The target is the tyrosine recombinase XerD from Alphaproteobacteria, possibly a single domain of it.

Target sequence: MRQARVLTEPELKRLLAVVAQRKHAARDRFALILSHLAGLRVGEIAGLILRDVFETNGGVREQLRVRASIAKGGHERVVFMSERLRREIIRYREAIPDFTGRELDAPLLLTQKRTAFSPNTLCQLMGQLYRDAGLDGASSHSGRRWFITQLAHSGVSPKVIMTLAGHRNMTTTQRYIDVRDDMMRAAVELL

Starting binder sequence: KKKKDDDDDDDYDEEEKKDDEEILKFFEELYKKANKDEQFALKLILKYLFGQDVEIDGNGKFKLK

This is the structural model for those sequences.
Amino acid sequence: MRQARVLTEPELKRLLAVVAQRKHAARDRFALILSHLAGLRVGEIAGLILRDVFETNGGVREQLRVRASIAKGGHERVVFMSERLRREIIRYREAIPDFTGRELDAPLLLTQKRTAFSPNTLCQLMGQLYRDAGLDGASSHSGRRWFITQLAHSGVSPKVIMTLAGHRNMTTTQRYIDVRDDMMRAAVELL
Amino acid sequence: KKKKDDDDDDDYDEEEKKDDEEILKFFEELYKKANKDEQFALKLILKYLFGQDVEIDGNGKFKLK
């Protein structure tokens, strides 16, 4: 068995149901959601701030920038958000006490001490969540592996390949970037 | 900085490196069976996931640039 077990959909539902019983249920759920539906690394999730996900008016952003300061290797990137992920972000926002009173530079996820997680402490939390759900072999990498597996399959689906066909002539760097973004948005949306 | 902090980060970093290697291997298996359009899509997905260019060598292995 590989170290990063990929959950089935029923196992993910069971995990989220078990997590719903915890003291910090909304936070713990959302950490797992970001791992599964945005495919973020644990260290990236730990480093997110409210501004990365929410606009100044409190609305949910259409895409998430993984800032170079939190990205592995220092390579900033853009993450497209599916409608499913955007609904989960709204759910989390509704669970934040006094959301409108929070500074946008505050951590997205807070420890019980009201501080940001370190990558290692969030990794340990996620491991505990999987153990609580009886999901032996799952780890903090399981959500990202689930996302990657689903994205690879959706990315070669007929719908996404047809999006590529709409960009037949890739003669410039700009057209390559446009095709990449269109394809990735379509693929992520199927998750 | 302090060795204790480095030791914690080293364990996390090593697990991340191993996970990245497994991800690349997963994509190598898909790539071998893919047609040209699917191969192009898989390379775009890899660049999206890692934020950097990915090359395939003569042995069919992916490498991050």

All structures and effects described here are computed predictions, with no laboratory measurement behind them.

## Variant 1: Tyr12Lys/Asp19Ser

After Tyr12Lys/Asp19Ser in the binder's first helix, predicted affinity is much lower than for the parent, the best design so far. Tyr12 rests against target Val42 and Pro119 and hydrogen-bonds to the Gly43 backbone, whereas lysine only grazes Asn120 and Cys123. Serine at 19 gives up aspartate's contact with target His141 and its salt bridge to Arg145. Either loss could loosen the helix, and the starting design remains the parent.

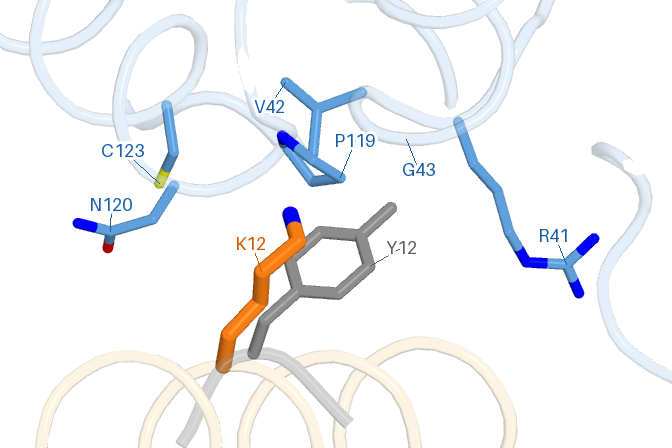
Tyr12Lys near target Val42, Gly43 and Pro119, with the old side chain in gray, the new one in orange and target residues in blue. These views use one predicted model apiece and draw its polar contacts as dashes; a bond that most other predictions lack is treated as absent in the text.

## Variant 2: Glu16Lys/Phe40Leu

The substitutions are Glu16Lys/Phe40Leu. Predicted affinity for the target: worsened. Glu16 forms a salt bridge with target Arg41 and lies against Lys72 and His141, while lysine retains only the Lys72 contact. In the binder's second helix, the smaller Leu40 still meets target Leu164 but no longer reaches Tyr176. Charge reversal and lost aromatic packing are both plausible causes. Neither substitution is kept.

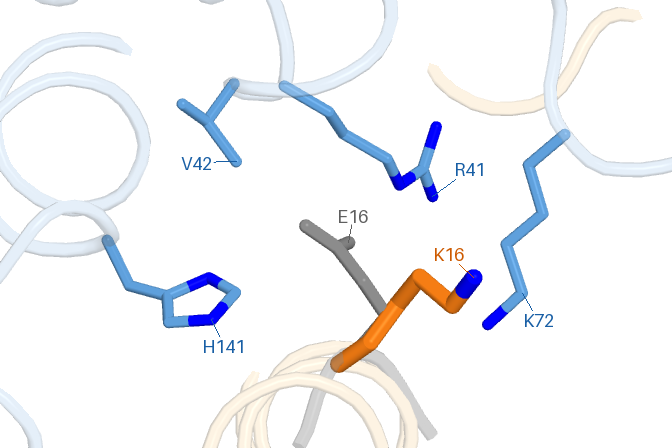
Glu16Lys with target Arg41, Lys72 and His141.

## Variant 3: Lys1Asn

With Lys1Asn, modelled binding is essentially unaffected. Neither side chain makes a lasting contact with the target from this N-terminal loop position, which probably explains the indifference. The parent is unchanged.

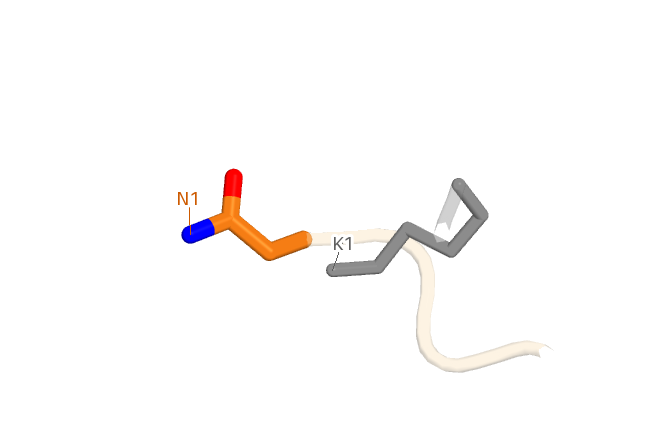
Lys1Asn, with the old binder laid onto the new pose and no target residue near enough to draw.

## Variant 4: Glu16Arg

After Glu16Arg, predicted affinity is about the same. Arginine still lies against target Arg41, but the salt bridge gives way to a close approach of like charges. Elsewhere, binder Asp8 gains contact with target Asn120. The salt bridge thus appears dispensable, which suggests that charge reversal alone may not explain variant 2. The parent keeps Glu16.

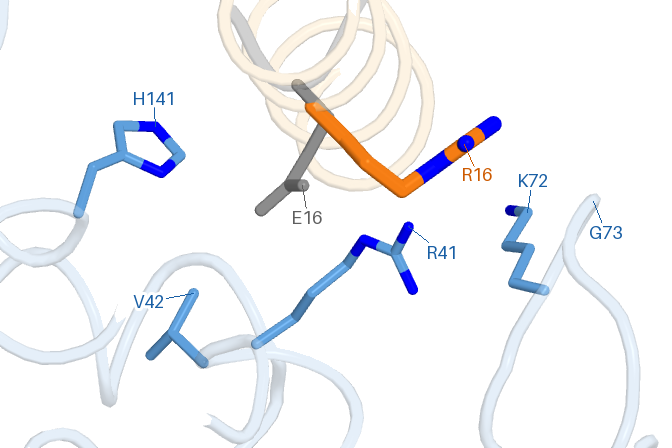
Glu16Arg with target Arg41, Lys72 and His141.

## Variant 5: Leu49Lys

The substitution is Leu49Lys. Predicted affinity for the target: greatly worsened. Leu49, in the second helix, sits on a hydrophobic patch formed by target Phe147, Ile148 and Leu151. The lysine variant cannot be placed reliably on the target, so its contacts are unknown. Burying a charge against this patch would probably be costly. The substitution is dropped.

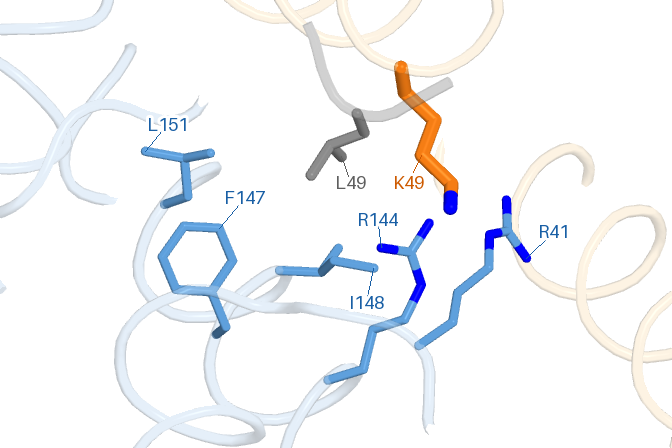
Leu49Lys laid onto the parent's pose, near target Arg144, Phe147, Ile148 and Leu151.

## Variant 6: Leu42Ile/Leu49His

With Leu42Ile/Leu49His, modelled binding suffers severely. Leu42 lies against target Val156, which isoleucine only brushes. His49 hydrogen-bonds to target Arg144 and, through the backbone, to Arg77, and it retains Ile148 while losing Phe147 and Leu151. New salt bridges elsewhere do not rescue the variant. A polar ring may suit the hydrophobic patch poorly, although Ile42 could share the blame. Both are discarded.

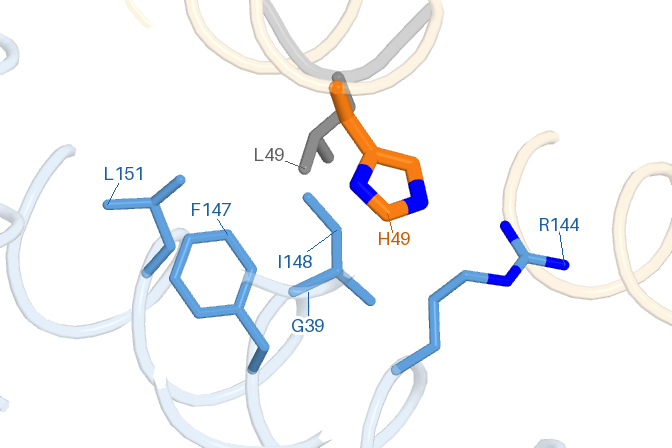
Leu49His with target Arg144, Phe147, Ile148 and Leu151.

## Variant 7: Leu49Ile

After Leu49Ile, predicted affinity is higher. Isoleucine stays against target Ile148 but gives up Phe147 and Leu151, and binder Phe26 loses its contact with Ile148. These contacts do not explain the gain. Possibly the β-branched side chain fits the space better while remaining nonpolar. This variant becomes the parent.

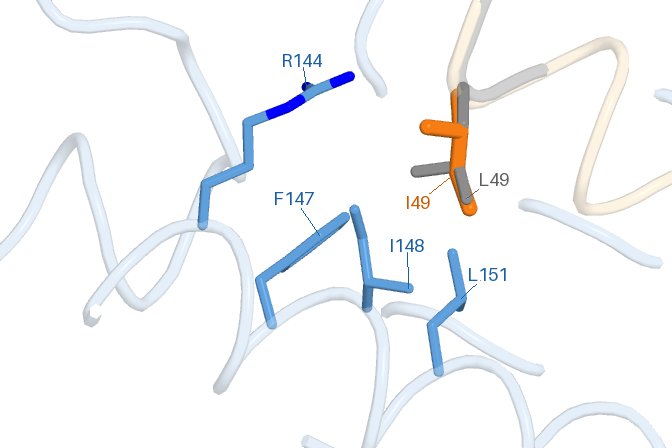
Leu49Ile with target Phe147, Ile148 and Leu151.

## Variant 8: Lys1Asn/Lys4Tyr

The substitutions are Lys1Asn/Lys4Tyr. Predicted affinity for the target: roughly maintained. Neither position engages the target consistently before or after, so the new aromatic ring at the start of the first helix seems to have no partner. Binder Ala41 gains contact with target Met183, without evident benefit. Neither substitution is carried forward.

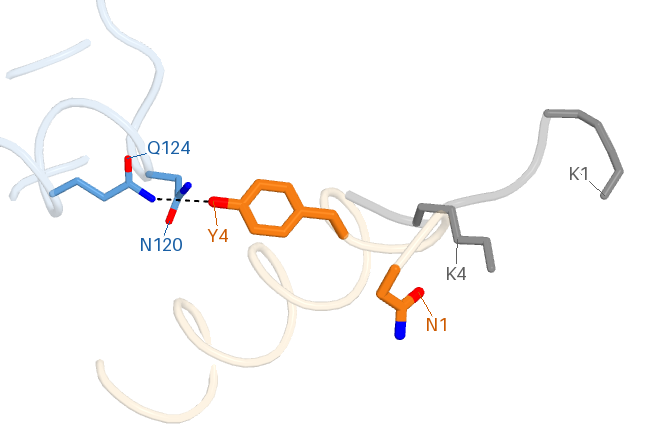
Lys4Tyr and Lys1Asn, with the old binder laid onto the new pose and target Asn120 and Gln124 drawn.

## Variant 9: Leu42Tyr/Lys47Phe

With Leu42Tyr/Lys47Phe, modelled binding improves. Tyrosine preserves leucine's contact with target Val156. Lys47 holds a positive charge near target Arg180, whereas phenylalanine lies against that arginine. Replacing repulsion with aromatic packing is a plausible source of the gain, but the contribution of Tyr42 cannot be separated from it. Both enter the parent, despite a lost contact between binder Glu38 and target Ile161.

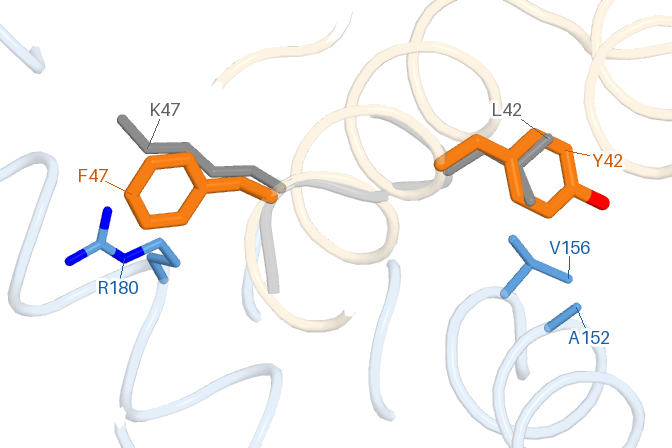
Leu42Tyr and Lys47Phe with target Ala152, Val156 and Arg180.

## Variant 10: Glu15His/Tyr42Ile

After Glu15His/Tyr42Ile, predicted affinity is lower. Binder residue 15 only skims target His141, whether it is glutamate or histidine. The clearer change is at 42, where isoleucine largely loses tyrosine's contact with target Val156. This echoes variant 6 and suggests that isoleucine reaches the valine poorly, although it is never tested alone. The parent stands.

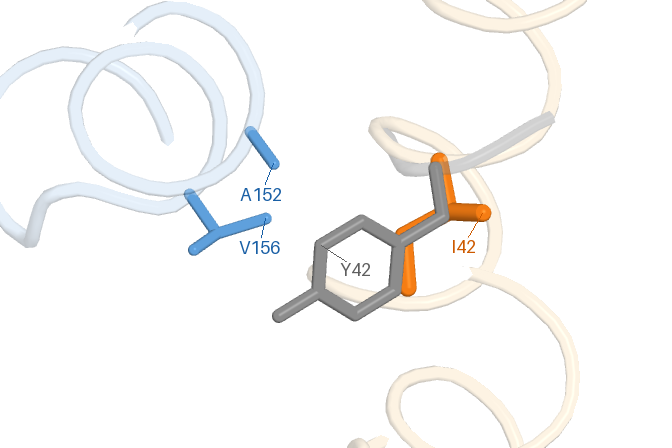
Tyr42Ile with target Ala152 and Val156.

## Variant 11: Asp19Phe/Leu44Ala

The substitutions are Asp19Phe/Leu44Ala. Predicted affinity for the target: improved. Phe19 forfeits the salt bridge to target Arg145 but spreads across His141, Arg144, Arg145 and Ile148. Ala44 retains target Arg180 while releasing Tyr176 and Met183, and nearby binder Phe40 gains Val179 and Met183. Broader packing at 19 may outweigh the lost charge pair, and a smaller residue at 44 may let the second helix settle differently. Both are carried forward, with their separate effects unresolved.

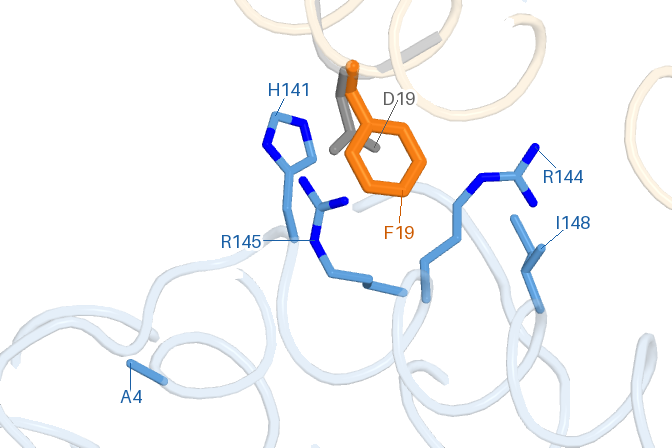
Asp19Phe with target His141, Arg144, Arg145 and Ile148.

## Variant 12: Phe19Ser/Tyr48Met

With Phe19Ser/Tyr48Met, modelled binding suffers severely, and no reliable placement on the target emerges. Serine removes the ring that covers target His141, Arg144, Arg145 and Ile148. In the parent, Tyr48 nestles among target Val79, Phe80, Phe147, Leu151, Met184 and Val188 and hydrogen-bonds to the Phe80 backbone. Removing an aromatic anchor from each helix probably destabilizes the interface, though either loss might suffice. The parent is retained.

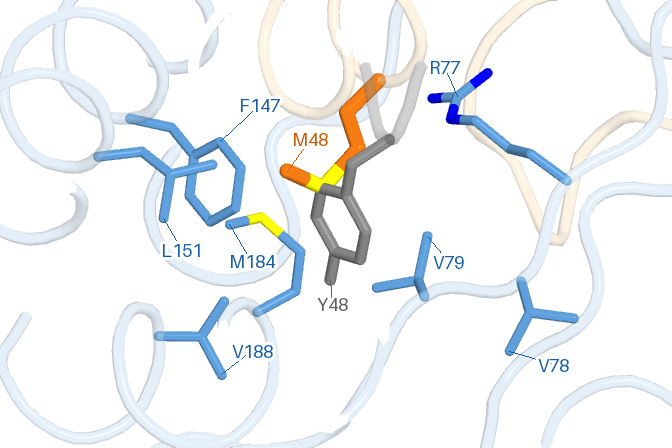
Tyr48Met laid onto the parent's pose, near target Val79, Phe147, Leu151, Met184 and Val188.

## Variant 13: Glu22Gln/Ile45Met

After Glu22Gln/Ile45Met, predicted affinity is about the same. Gln22 replaces the salt bridge to target Arg145 with a hydrogen bond and also meets target Gln3. Met45 keeps isoleucine's contacts with target Leu151 and Met184 and adds Ala152 and Gly155, while Leu151 shifts its contact from binder Tyr48 to Ile49. The substitutions may each be tolerated or may offset one another. Neither is adopted.

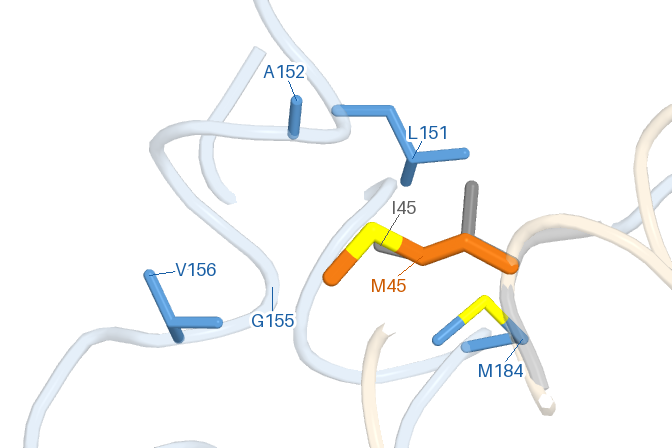
Ile45Met with target Leu151, Ala152, Gly155 and Met184.

## Variant 14: Glu15Lys/Tyr48Phe

The substitutions are Glu15Lys/Tyr48Phe. Predicted affinity for the target: roughly maintained. Residue 15 stays marginal to target His141 with either charge. Phe48 occupies the same hydrophobic pocket as tyrosine, without the hydrogen bonds to target Arg77 and Phe80. The ring therefore appears to matter more than those bonds. The parent keeps Glu15 and Tyr48.

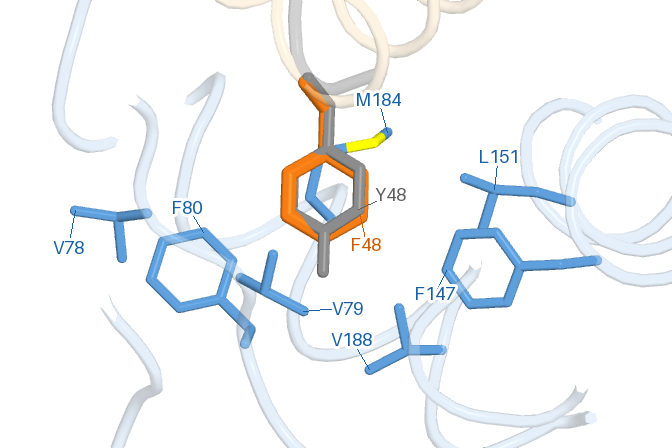
Tyr48Phe with target Val79, Phe80, Phe147, Leu151, Met184 and Val188.

## Variant 15: Ile49Leu/Gln52Glu

With Ile49Leu/Gln52Glu, modelled binding suffers. Leucine regains target Phe147 alongside Ile148 but lacks the backbone hydrogen bond that Ile49 makes to Arg144 in this parent. In the following loop, Glu52 stays against target His75 without glutamine's hydrogen bond. Binder Phe26 also loses target Thr149. The result agrees with the preference for isoleucine in variant 7, although Glu52 may contribute. Both are discarded.

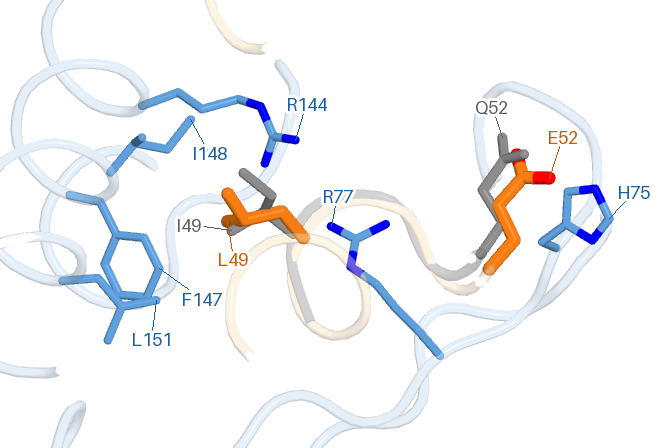
Ile49Leu and Gln52Glu with target His75, Arg144, Phe147 and Ile148.

## Variant 16: Ala41Asn/Ile49Leu

After Ala41Asn/Ile49Leu, predicted affinity is lower. Binder Ala41 makes only glancing contacts, whereas asparagine hydrogen-bonds to the target Gly155 backbone and lies against Met183. Leu49 again adds target Phe147 and this time keeps the Arg144 hydrogen bond, so loss of that bond cannot be the general explanation for leucine's disadvantage. Contacts in the first helix also rearrange, with binder Phe19 losing target Ile148 and Phe26 again losing Thr149. Leucine may subtly shift how the binder sits, though Asn41 could also play a part. The parent is unchanged.

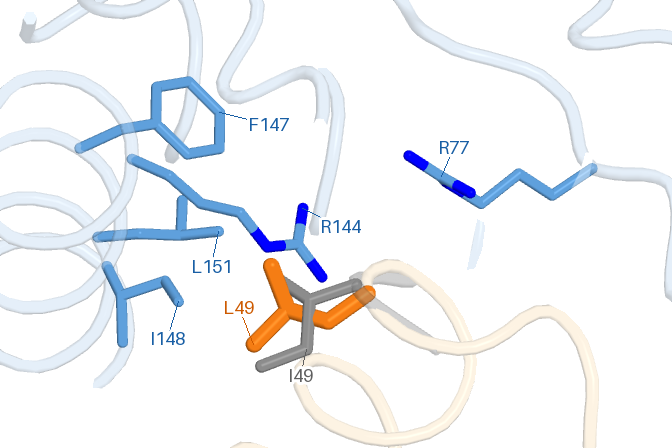
Ile49Leu with target Arg144, Phe147, Ile148 and Leu151.

## Final design

The best design is variant 11, which carries Asp19Phe/Leu42Tyr/Leu44Ala/Lys47Phe/Leu49Ile relative to the start. Its interface is modelled with confidence, and its predicted binding is far better than that of the starting design.

Final binder sequence: KKKKDDDDDDDYDEEEKKFDEEILKFFEELYKKANKDEQFAYKAILFYIFGQDVEIDGNGKFKLK

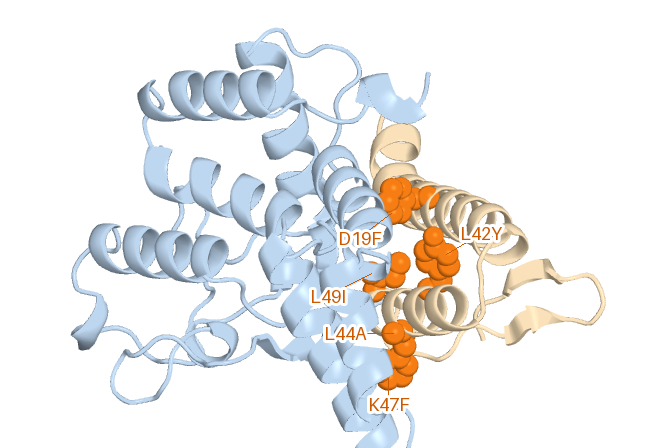
The final complex, with the target in pale blue, the binder in pale orange and side chains that differ from the start as orange spheres.

## What the predictions favor

The predictions favor a binder that covers the target's hydrophobic surface with nonpolar side chains and lays aromatic rings against its arginines. In the second helix, position 48 suits tyrosine or phenylalanine in the pocket lined by target Val79, Phe80, Phe147, Leu151, Met184 and Val188. Position 49 prefers isoleucine against target Ile148, the only gain traced to a single substitution. Binder Phe40 and a nonpolar residue at 45 extend this surface. Tyr42 against target Val156 and Phe47 against Arg180 are favored as a pair.

In the first helix, the favored arrangement has Tyr12 against target Val42 and Pro119, and Phe19 across His141, Arg144, Arg145 and Ile148, the latter tested together with a small Ala44. Binder Ile23, Phe26 and Phe27 cover the surface around target Ile148 and Ala152 but are never varied. Positions 1, 4 and 15 appear permissive, and the salt bridges from Glu16 and Glu22 seem replaceable.

The clearest thing to avoid is lysine at binder position 49. Histidine at 49, serine at 19, isoleucine at 42 and loss of the ring at 12, 40 or 48 also accompany weaker predicted binding, though only in paired substitutions. Added hydrogen bonds or salt bridges are not in themselves a sign of improvement, and the predictions more consistently favor well-fitted nonpolar packing.